Nanobody substitutions against a Halorubraceae phosphomannomutase

The target was phosphomannomutase from Halorubraceae, possibly a single domain of it: MTALVAAEGSLAEQVASVTTYPIQRRSIEADDKAAVMERVAETLRDAYDDVTAIDGVRVSTADGWALVRPSGTQPLIRITAEAKTESTADDLLAATVDRVEAARE

The starting nanobody, numbered sequentially along the chain: QVQLQESGGGLVQPGGSLRLSCAASGDVSSIRVIGWYRQSPGKQRELVATILRDGDTNHVYSVKGRFTISRENAKNAWYLQMNSLKPEDTGVYYCHARLGLDDSSWGQGTQVTVSS

The two are predicted to dock like this:
Amino acid sequence: MTALVAAEGSLAEQVASVTTYPIQRRSIEADDKAAVMERVAETLRDAYDDVTAIDGVRVSTADGWALVRPSGTQPLIRITAEAKTESTADDLLAATVDRVEAARE
Amino acid sequence: QVQLQESGGGLVQPGGSLRLSCAASGDVSSIRVIGWYRQSPGKQRELVATILRDGDTNHVYSVKGRFTISRENAKNAWYLQMNSLKPEDTGVYYCHARLGLDDSSWGQGTQVTVSS
């Protein structure tokens, strides 16, 4: 068995290619979650090409994605952002917070 | 804390152009997102365009191809180039900076009026 595993660099390259992306999360207070979610969906579809509204509103970009979901029991809107780097995920989260805050007004 | 000052608004005819500027001072290195918003008479303030630290931009559909958000790092300034202006673009335009999830700042706004 050991003699058949000759390309250690090749194995290390394969493992390195399986990366997990950073995820950032934030909850924002919202009294009327349904109204906020409707406005978020409308404004995100107005701004982005790749938007789905199944179990929340999800935006996908070349560098990552964001998801906006109402909490089932609390007066909160939950935001998740994932991207290839922590800095990009932080910034995508921050941009999505801006959109939820705008929709809450 | 950052302070934002918009400029470049004014009266312009339909089809015309304006460039809005947003100058920032204070903790500028902490800014993660710059956004331009507008508030038309009788309407809620709406987000028009954003730019992230890595230069990634986004524009709402109604302004795509006409407006361009950009950044000039050397001057701590951001711009909104507005071309092919329409009467429905009339409103007060605000610059907004987000530094953290609970930390953001607004400028005072600059009036844009598109009228014959």
């Amino acid at each position: 068995m050991t003699a058949l595993v000759a390309a250690e660099g090749s194995l290390a390259e394969q493992v390195a290619s399986v990366t997990t992306y950073p995820i950032q999360r934030r909850s924002i207070e919202a009294d009327d979650k349904a109204a906020v979610m409707e406005r978020v969906a409308e404004t995100l579809r107005d701004a982005y090409d790749d938007v789905t509204a199944i179990d929340g509103v999800r935006v996908s970009t070349a560098d990552g994605w964001a998801l906006v979901r109402p909490s089932g029991t609390q007066p909160l809107i939950r935001i998740t952002a994932e991207a290839k780097t922590e800095s990009t995920a932080d910034d995508l989260l921050a941009a999505t917070v801006d959109r939820v805050e705008a929709a809450r007004e | 804390q950052v302070q934002l000052q918009e400029s470049g608004g004014g009266l312009v005819q339909p089809g015309g152009s304006l460039r809005l500027s947003c100058a920032a001072s204070g903790d500028v290195s902490s800014i993660r997102v710059i956004g331009w918003y507008r508030q038309s008479p009788g309407k809620q303030r709406e987000l028009v365009a954003t730019i992230l630290r890595d230069g990634d931009t986004n524009h709402v559909y109604s302004v795509k191809g006409r407006f361009t958000i950009s950044r000039e790092n050397a001057k701590n300034a951001w711009y909104l180039q507005m071309n092919s202006l329409k009467p429905e673009d009339t409103g007060v335009y605000y610059c907004h900076a987000r530094l953290g999830l609970d930390d953001s700042s607004w400028g005072q706004g600059t009036q844009v009026t598109v009228s014959s």

All structures and binding effects here were predicted from modelled interfaces, and none was measured.

The first mutant, with tyrosine in place of Arg53 in CDR2 and glycine in place of Asp102 in CDR3, ranked far worse than the starting design. Arg53 had hydrogen-bonded to the target's Ser87 and formed a salt bridge with its Asp91, while Asp102 had paired with the target's Arg26. Neither new residue could make a salt bridge, but the mutant could not be placed reliably on the target, so the cause remained uncertain. The starting design stayed the incumbent.

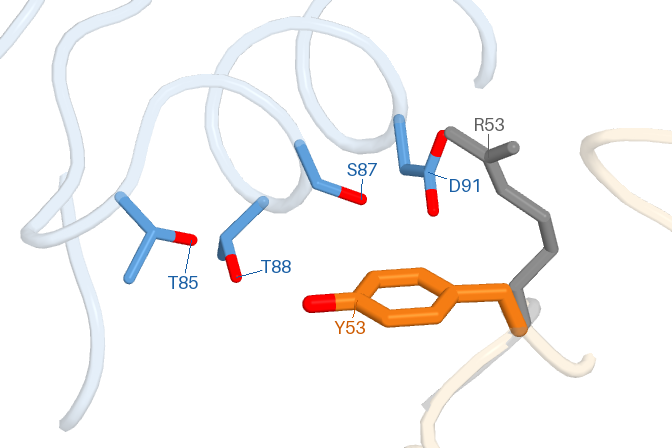
Tyrosine at binder position 53, laid onto the starting pose near target Ser87 and Asp91, with the old side chain gray, the new one orange and target residues blue. Each close-up shows one of several predicted models, with close polar atoms joined by dashes; the text follows the consensus of the predictions, so the two can differ.

Glutamate in place of Arg32 in CDR1, together with histidine in place of Arg98 in CDR3, made predicted affinity fall sharply. Arg32 had only grazed the target's helix around Asp90 and Asp91, whereas Arg98 had lain against it and formed salt bridges with its Asp98 and Glu101. No dependable pose emerged. Trading two positive charges for a negative one plausibly suited this acidic helix poorly.

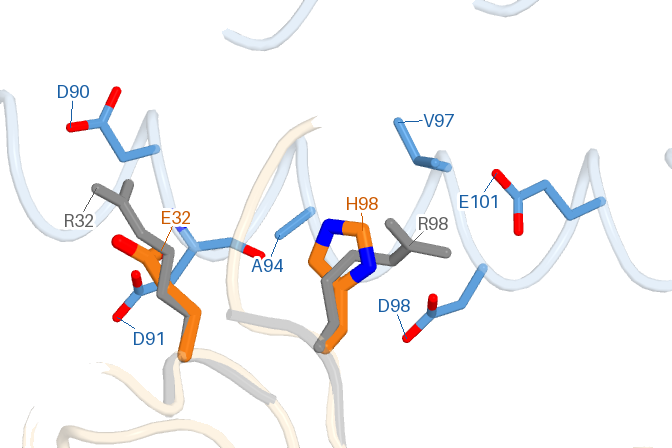
Binder Glu32 and His98, laid onto the starting pose beside target Asp90, Asp91, Asp98 and Glu101.

A mutant with tyrosine in place of Arg32 and isoleucine in place of Leu101 in CDR3 ranked far worse. Leu101 had rested against the target's Arg26 and Leu93. Isoleucine is similarly hydrophobic but branches nearer the backbone; without a trustworthy pose, its effect could not be separated from the loss of the arginine.

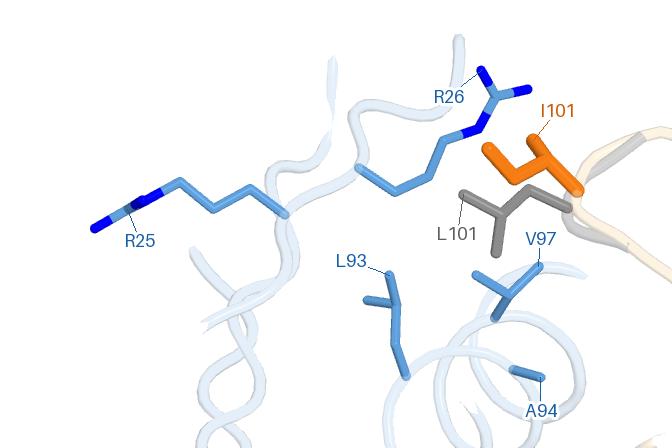
Isoleucine at binder position 101, laid onto the starting pose near target Arg26 and Leu93.

With threonine in place of Arg98 and glutamine in place of Leu101, predicted affinity fell steeply. The substitutions removed CDR3's charge pairing with the target helix and made its nonpolar contact residue polar. The complex could not be modelled with confidence, so neither change could be singled out.

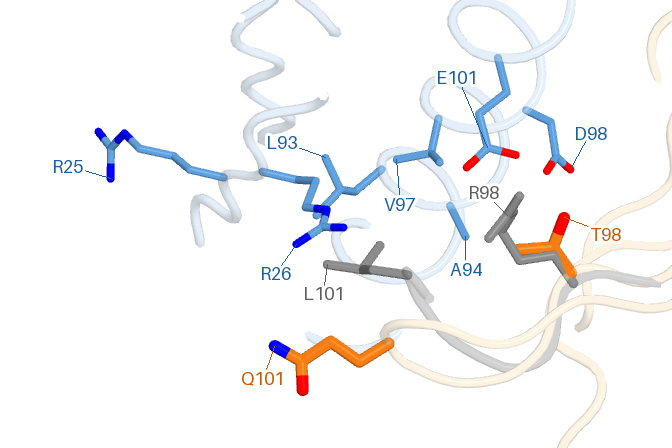
Binder Thr98 and Gln101, laid onto the starting pose near target Arg26, Leu93, Asp98 and Glu101.

Leucine in place of Val33 in CDR1, with phenylalanine in place of Leu101, ranked far worse. Val33 had sat against the target's Ala94 and Ala95, whose short side chains allow a close approach to the helix. Both replacements were bulkier, so crowding was a possible cause, though there was no reliable pose to show it.

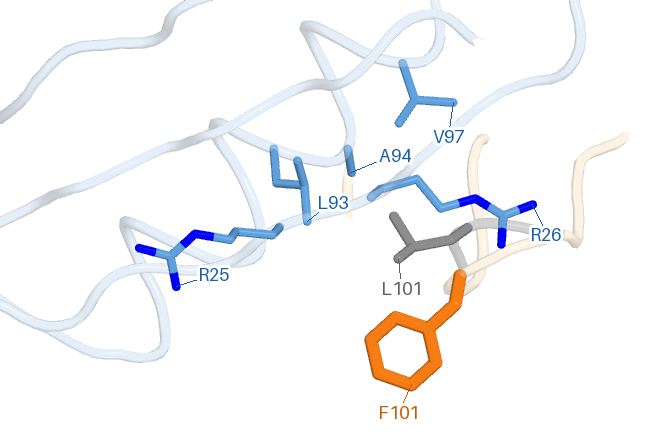
Phenylalanine at binder position 101, laid onto the starting pose near target Arg26, Leu93 and Val97.

Asparagine in place of Asp54 in CDR2 ranked better. The aspartate had lain close to Asp63 in a target loop, setting two negative charges side by side. Asparagine kept the shape without the charge and made only slight contact with Asp63, so relief of repulsion was the likely benefit. This mutant became the incumbent.

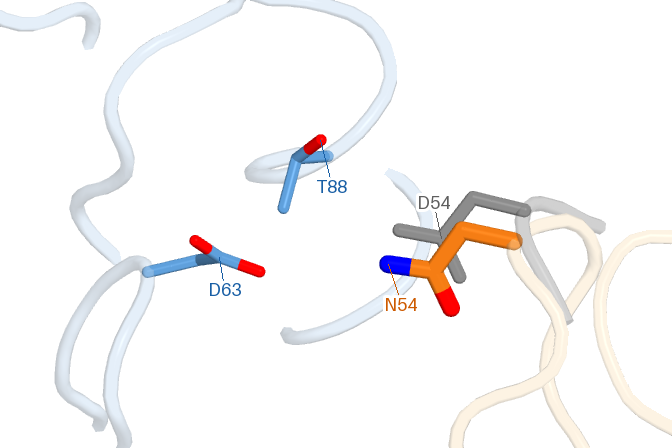
Asparagine in place of binder Asp54, near target Asp63 and Thr88.

Predicted affinity fell with tyrosine in place of Asn58 in CDR2. The asparagine had hydrogen-bonded to the target's Ala47 backbone and to Tyr48. The new ring lay against the target's Tyr48 and Thr61 but made neither bond, suggesting that this site favored a compact polar group over aromatic packing. A new salt bridge from binder Arg32 to target Asp90 did not make up the difference.

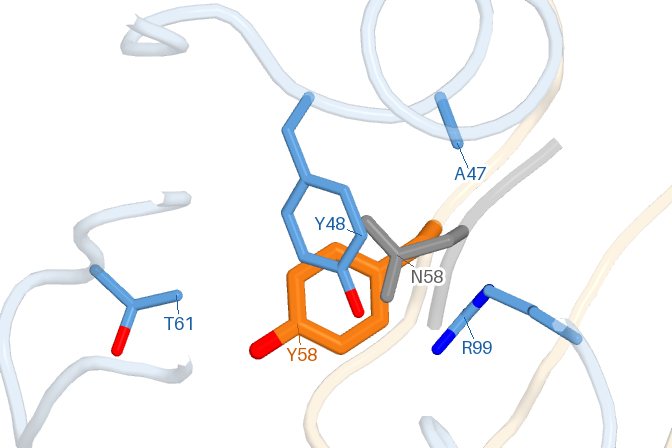
Tyrosine in place of binder Asn58, among target Ala47, Tyr48, Thr61 and Arg99.

Serine in place of Asn58, combined with lysine in place of Ser104 in CDR3, ranked far better. Ser58 kept the bond to the target's Ala47 backbone and the packing against Tyr48, and hydrogen-bonded to Arg99 rather than Tyr48. Where Ser104 had made no lasting contact, lysine reached the target's Glu101 and formed a salt bridge. The binder's framework Leu47 also gained contacts with target Asp98 and Arg99, and its Leu52 with Ala95. Either substitution could have driven the gain, and both entered the new incumbent.

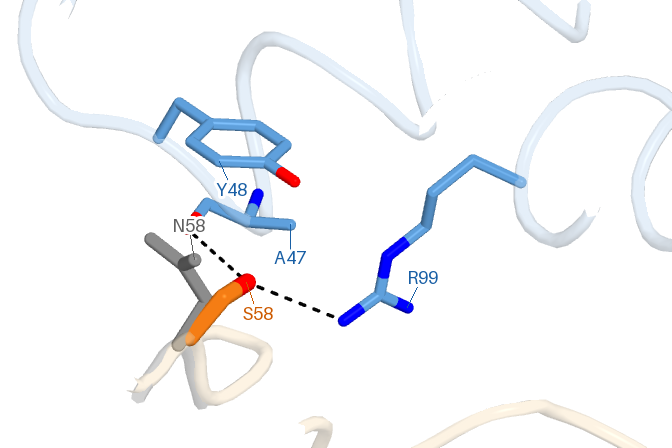
Serine in place of binder Asn58, beside target Ala47, Tyr48 and Arg99.

Predicted affinity rose with valine in place of Ile34 in CDR1 and serine in place of Asp56 in CDR2. Position 34 had no persistent target contact before or after. Asp56 had been the other negative charge near the target's Asp63, and serine replaced that repulsion with a hydrogen bond, although binder Leu52 lost its contact with Ala95. Serine offered the more obvious explanation, but an indirect effect of valine could not be excluded. Both were carried forward.

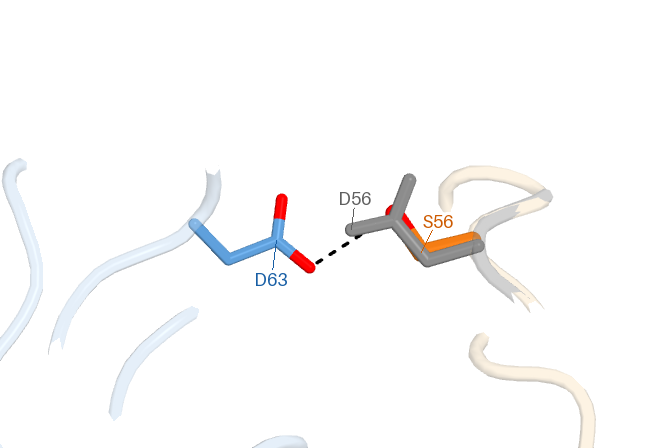
Serine in place of binder Asp56, next to target Asp63.

Glycine in place of Arg32 and lysine in place of Asn54 left the ranking essentially unchanged. In the incumbent, Asn54 hydrogen-bonded to the target's Asp63; lysine made a salt bridge there instead. Glycine gave up the arginine's packing against target Ala94. The effects may have cancelled, or both may have been small, and the incumbent was retained.

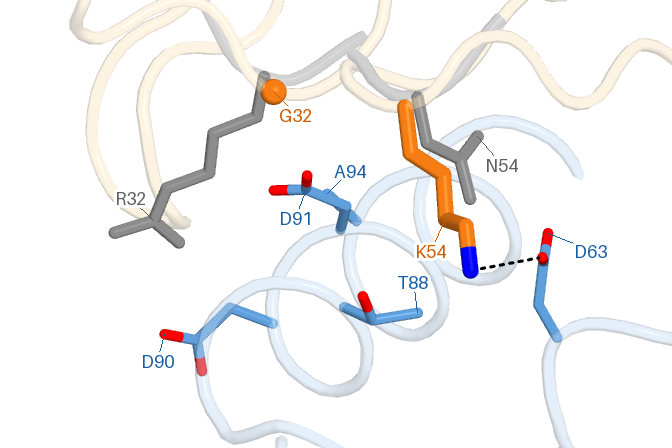
Binder Lys54 and Gly32, with target Asp63, Asp91 and Ala94.

A mutant carrying glutamine in place of Thr50 in CDR2 and isoleucine in place of Asp102 ranked about level with the incumbent. Threonine had scarcely reached the target's Arg99, while the longer glutamine hydrogen-bonded to Asp98, Arg99 and the Ala95 backbone. Against that, isoleucine gave up the salt bridge to target Arg26, and binder Ser58 lost its bond to Ala47. The new bonds brought no net advantage, and neither substitution was kept.

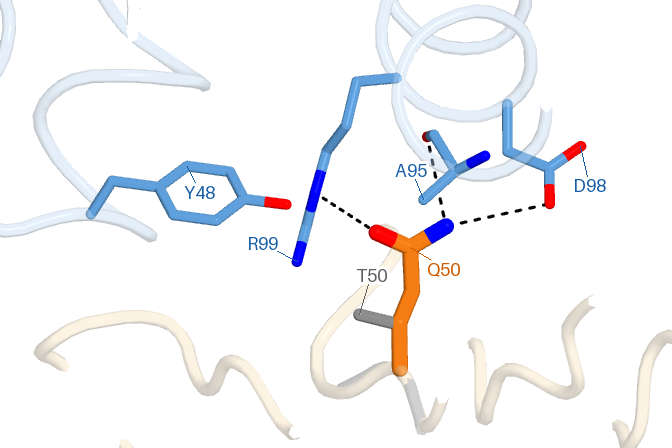
Glutamine in place of binder Thr50, near target Ala95, Asp98 and Arg99.

Predicted affinity held roughly steady with lysine in place of Asp102 alone. The salt bridge to the target's Arg26 dwindled to a glancing contact, while binder Arg32 gained one with Asp90. Tolerance of a full charge reversal suggested that the Arg26 pairing was dispensable, or at least easily compensated. The incumbent stood.

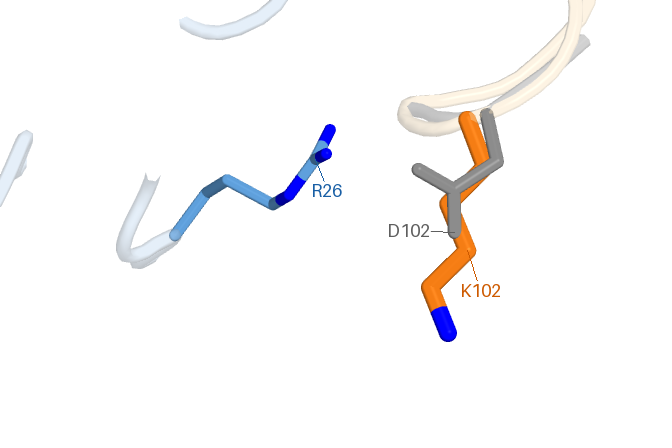
Lysine in place of binder Asp102, near target Arg26.

With arginine in place of Asn54 and glycine in place of Ser58, the mutant ranked far worse. Arg54 formed a salt bridge with the target's Asp63 and touched Thr88, and binder Arg32 gained contacts with Asp90 and Asp91. Glycine, however, lost the serine's hydrogen bonds and its packing against target Tyr48. Binder Leu47 also lost contacts with the helix, and Ser56 its bond to Asp63. The missing serine was a plausible cause, but the bulky arginine might have disturbed CDR2 as well.

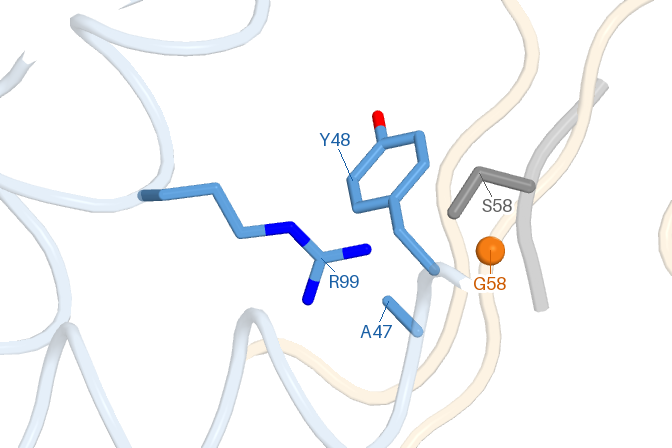
Glycine in place of binder Ser58, near target Ala47, Tyr48 and Arg99.

Glutamine in place of Ser58, along with isoleucine in place of Asp102, ranked worse. Glutamine still lay against the target's Tyr48 but bonded to neither Ala47 nor Arg99, and binder Leu47 lost contact with Asp98, despite small gains elsewhere. Isoleucine again dropped the salt bridge to target Arg26. Since that substitution had appeared in an evenly ranked mutant, suspicion fell on glutamine, perhaps too long for its site.

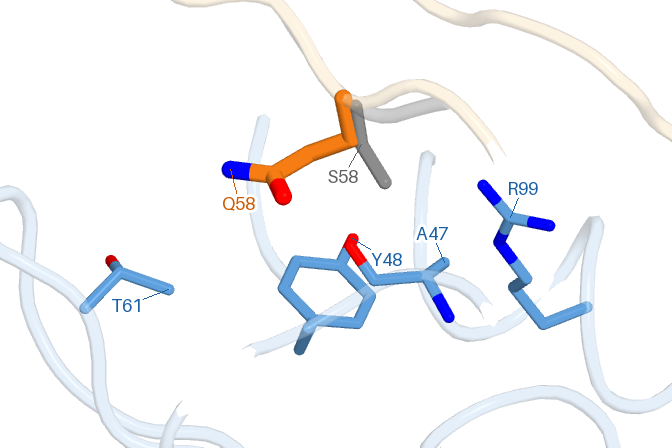
Glutamine in place of binder Ser58, among target Ala47, Tyr48, Thr61 and Arg99.

Serine in place of Arg98 and glutamate in place of Leu101 made little difference to predicted affinity. Serine exchanged the arginine's packing and salt bridges for a hydrogen bond to the target's Asp98, and glutamate exchanged the leucine's packing for a backbone hydrogen bond with Arg26. Binder Arg53 gained backbone bonds to the helix, while Asp102 came near the like charge of target Glu101. The contacts did not explain this tolerance, given the earlier failures at these positions, though the intervening substitutions may have helped hold the pose. The mutant was not adopted.

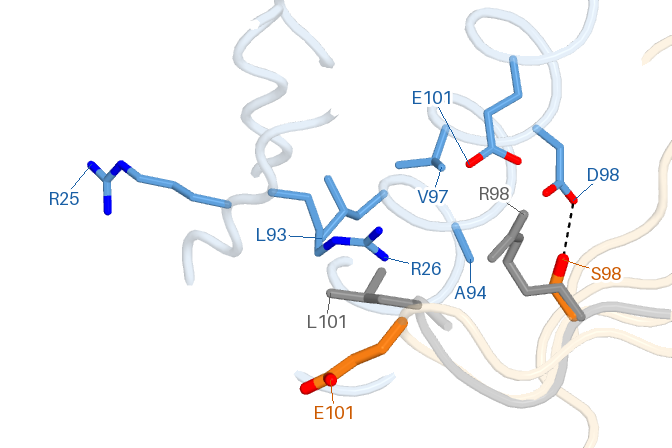
Binder Ser98 and Glu101, with target Arg26, Leu93, Asp98 and Glu101.

Lysine in place of Arg53 ranked about the same as the incumbent. It lost the hydrogen bond to the target's Ser87 and the salt bridge to Asp91, which it now only brushed. Binder Arg32 meanwhile settled against Asp90 and Asp91 and formed a salt bridge with the former, possibly compensating. The incumbent was kept.

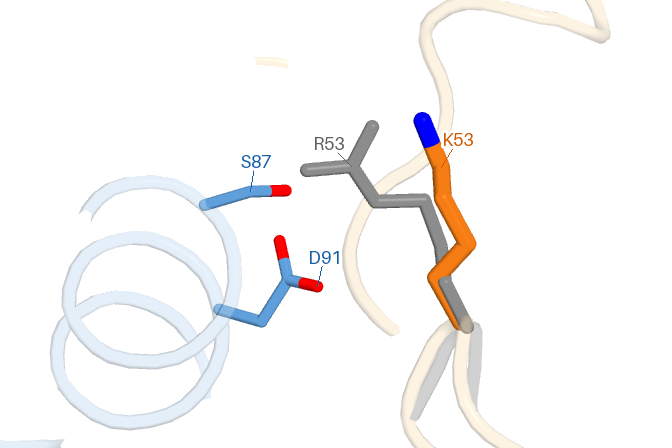
Lysine in place of binder Arg53, near target Ser87 and Asp91.

The best design overall carried Val34, Asn54, Ser56, Ser58 and Lys104. It ranked far better than the start and had a confidently predicted interface: QVQLQESGGGLVQPGGSLRLSCAASGDVSSIRVVGWYRQSPGKQRELVATILRNGSTSHVYSVKGRFTISRENAKNAWYLQMNSLKPEDTGVYYCHARLGLDDKSWGQGTQVTVSS

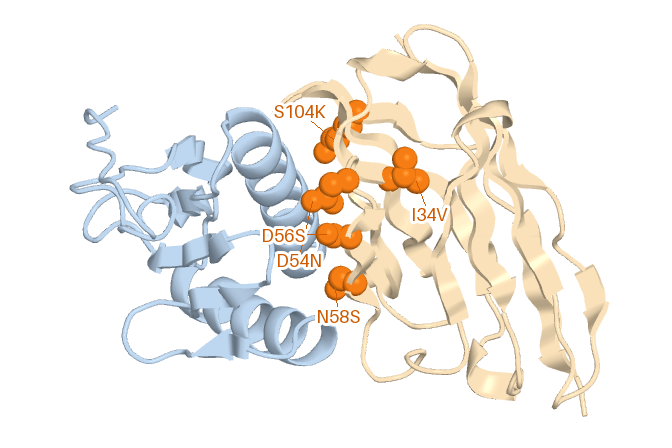
The whole final complex, with the target pale blue, the binder pale orange and side chains differing from the start as orange spheres.

The predictions favored a binder that met the target's acidic helix with positive side chains: Arg53 at Asp91, Arg98 at Asp98 and Glu101, and Lys104 at Glu101. Individual salt bridges could be spared, and Arg98 and Leu101 proved jointly replaceable in the improved design. Val33 supplied compact hydrophobic packing against target Ala94 and Ala95, while framework Leu47 met Asp98 and Arg99, and Tyr61 bonded to Asp46 through the backbone.

Facing the target's Asp63, the predictions favored neutral hydrogen-bond donors at binder positions 54 and 56, with no evident advantage from a positive charge at 54. Position 58 appeared to need a short polar side chain, such as serine, that could reach the target's Ala47 backbone and Arg99 beside Tyr48, whereas position 102 was permissive. The features to avoid were acidic residues near Asp63 and, on evidence partly from paired substitutions, tyrosine, glutamine or glycine at 58 and added bulk at 33 and 101 together.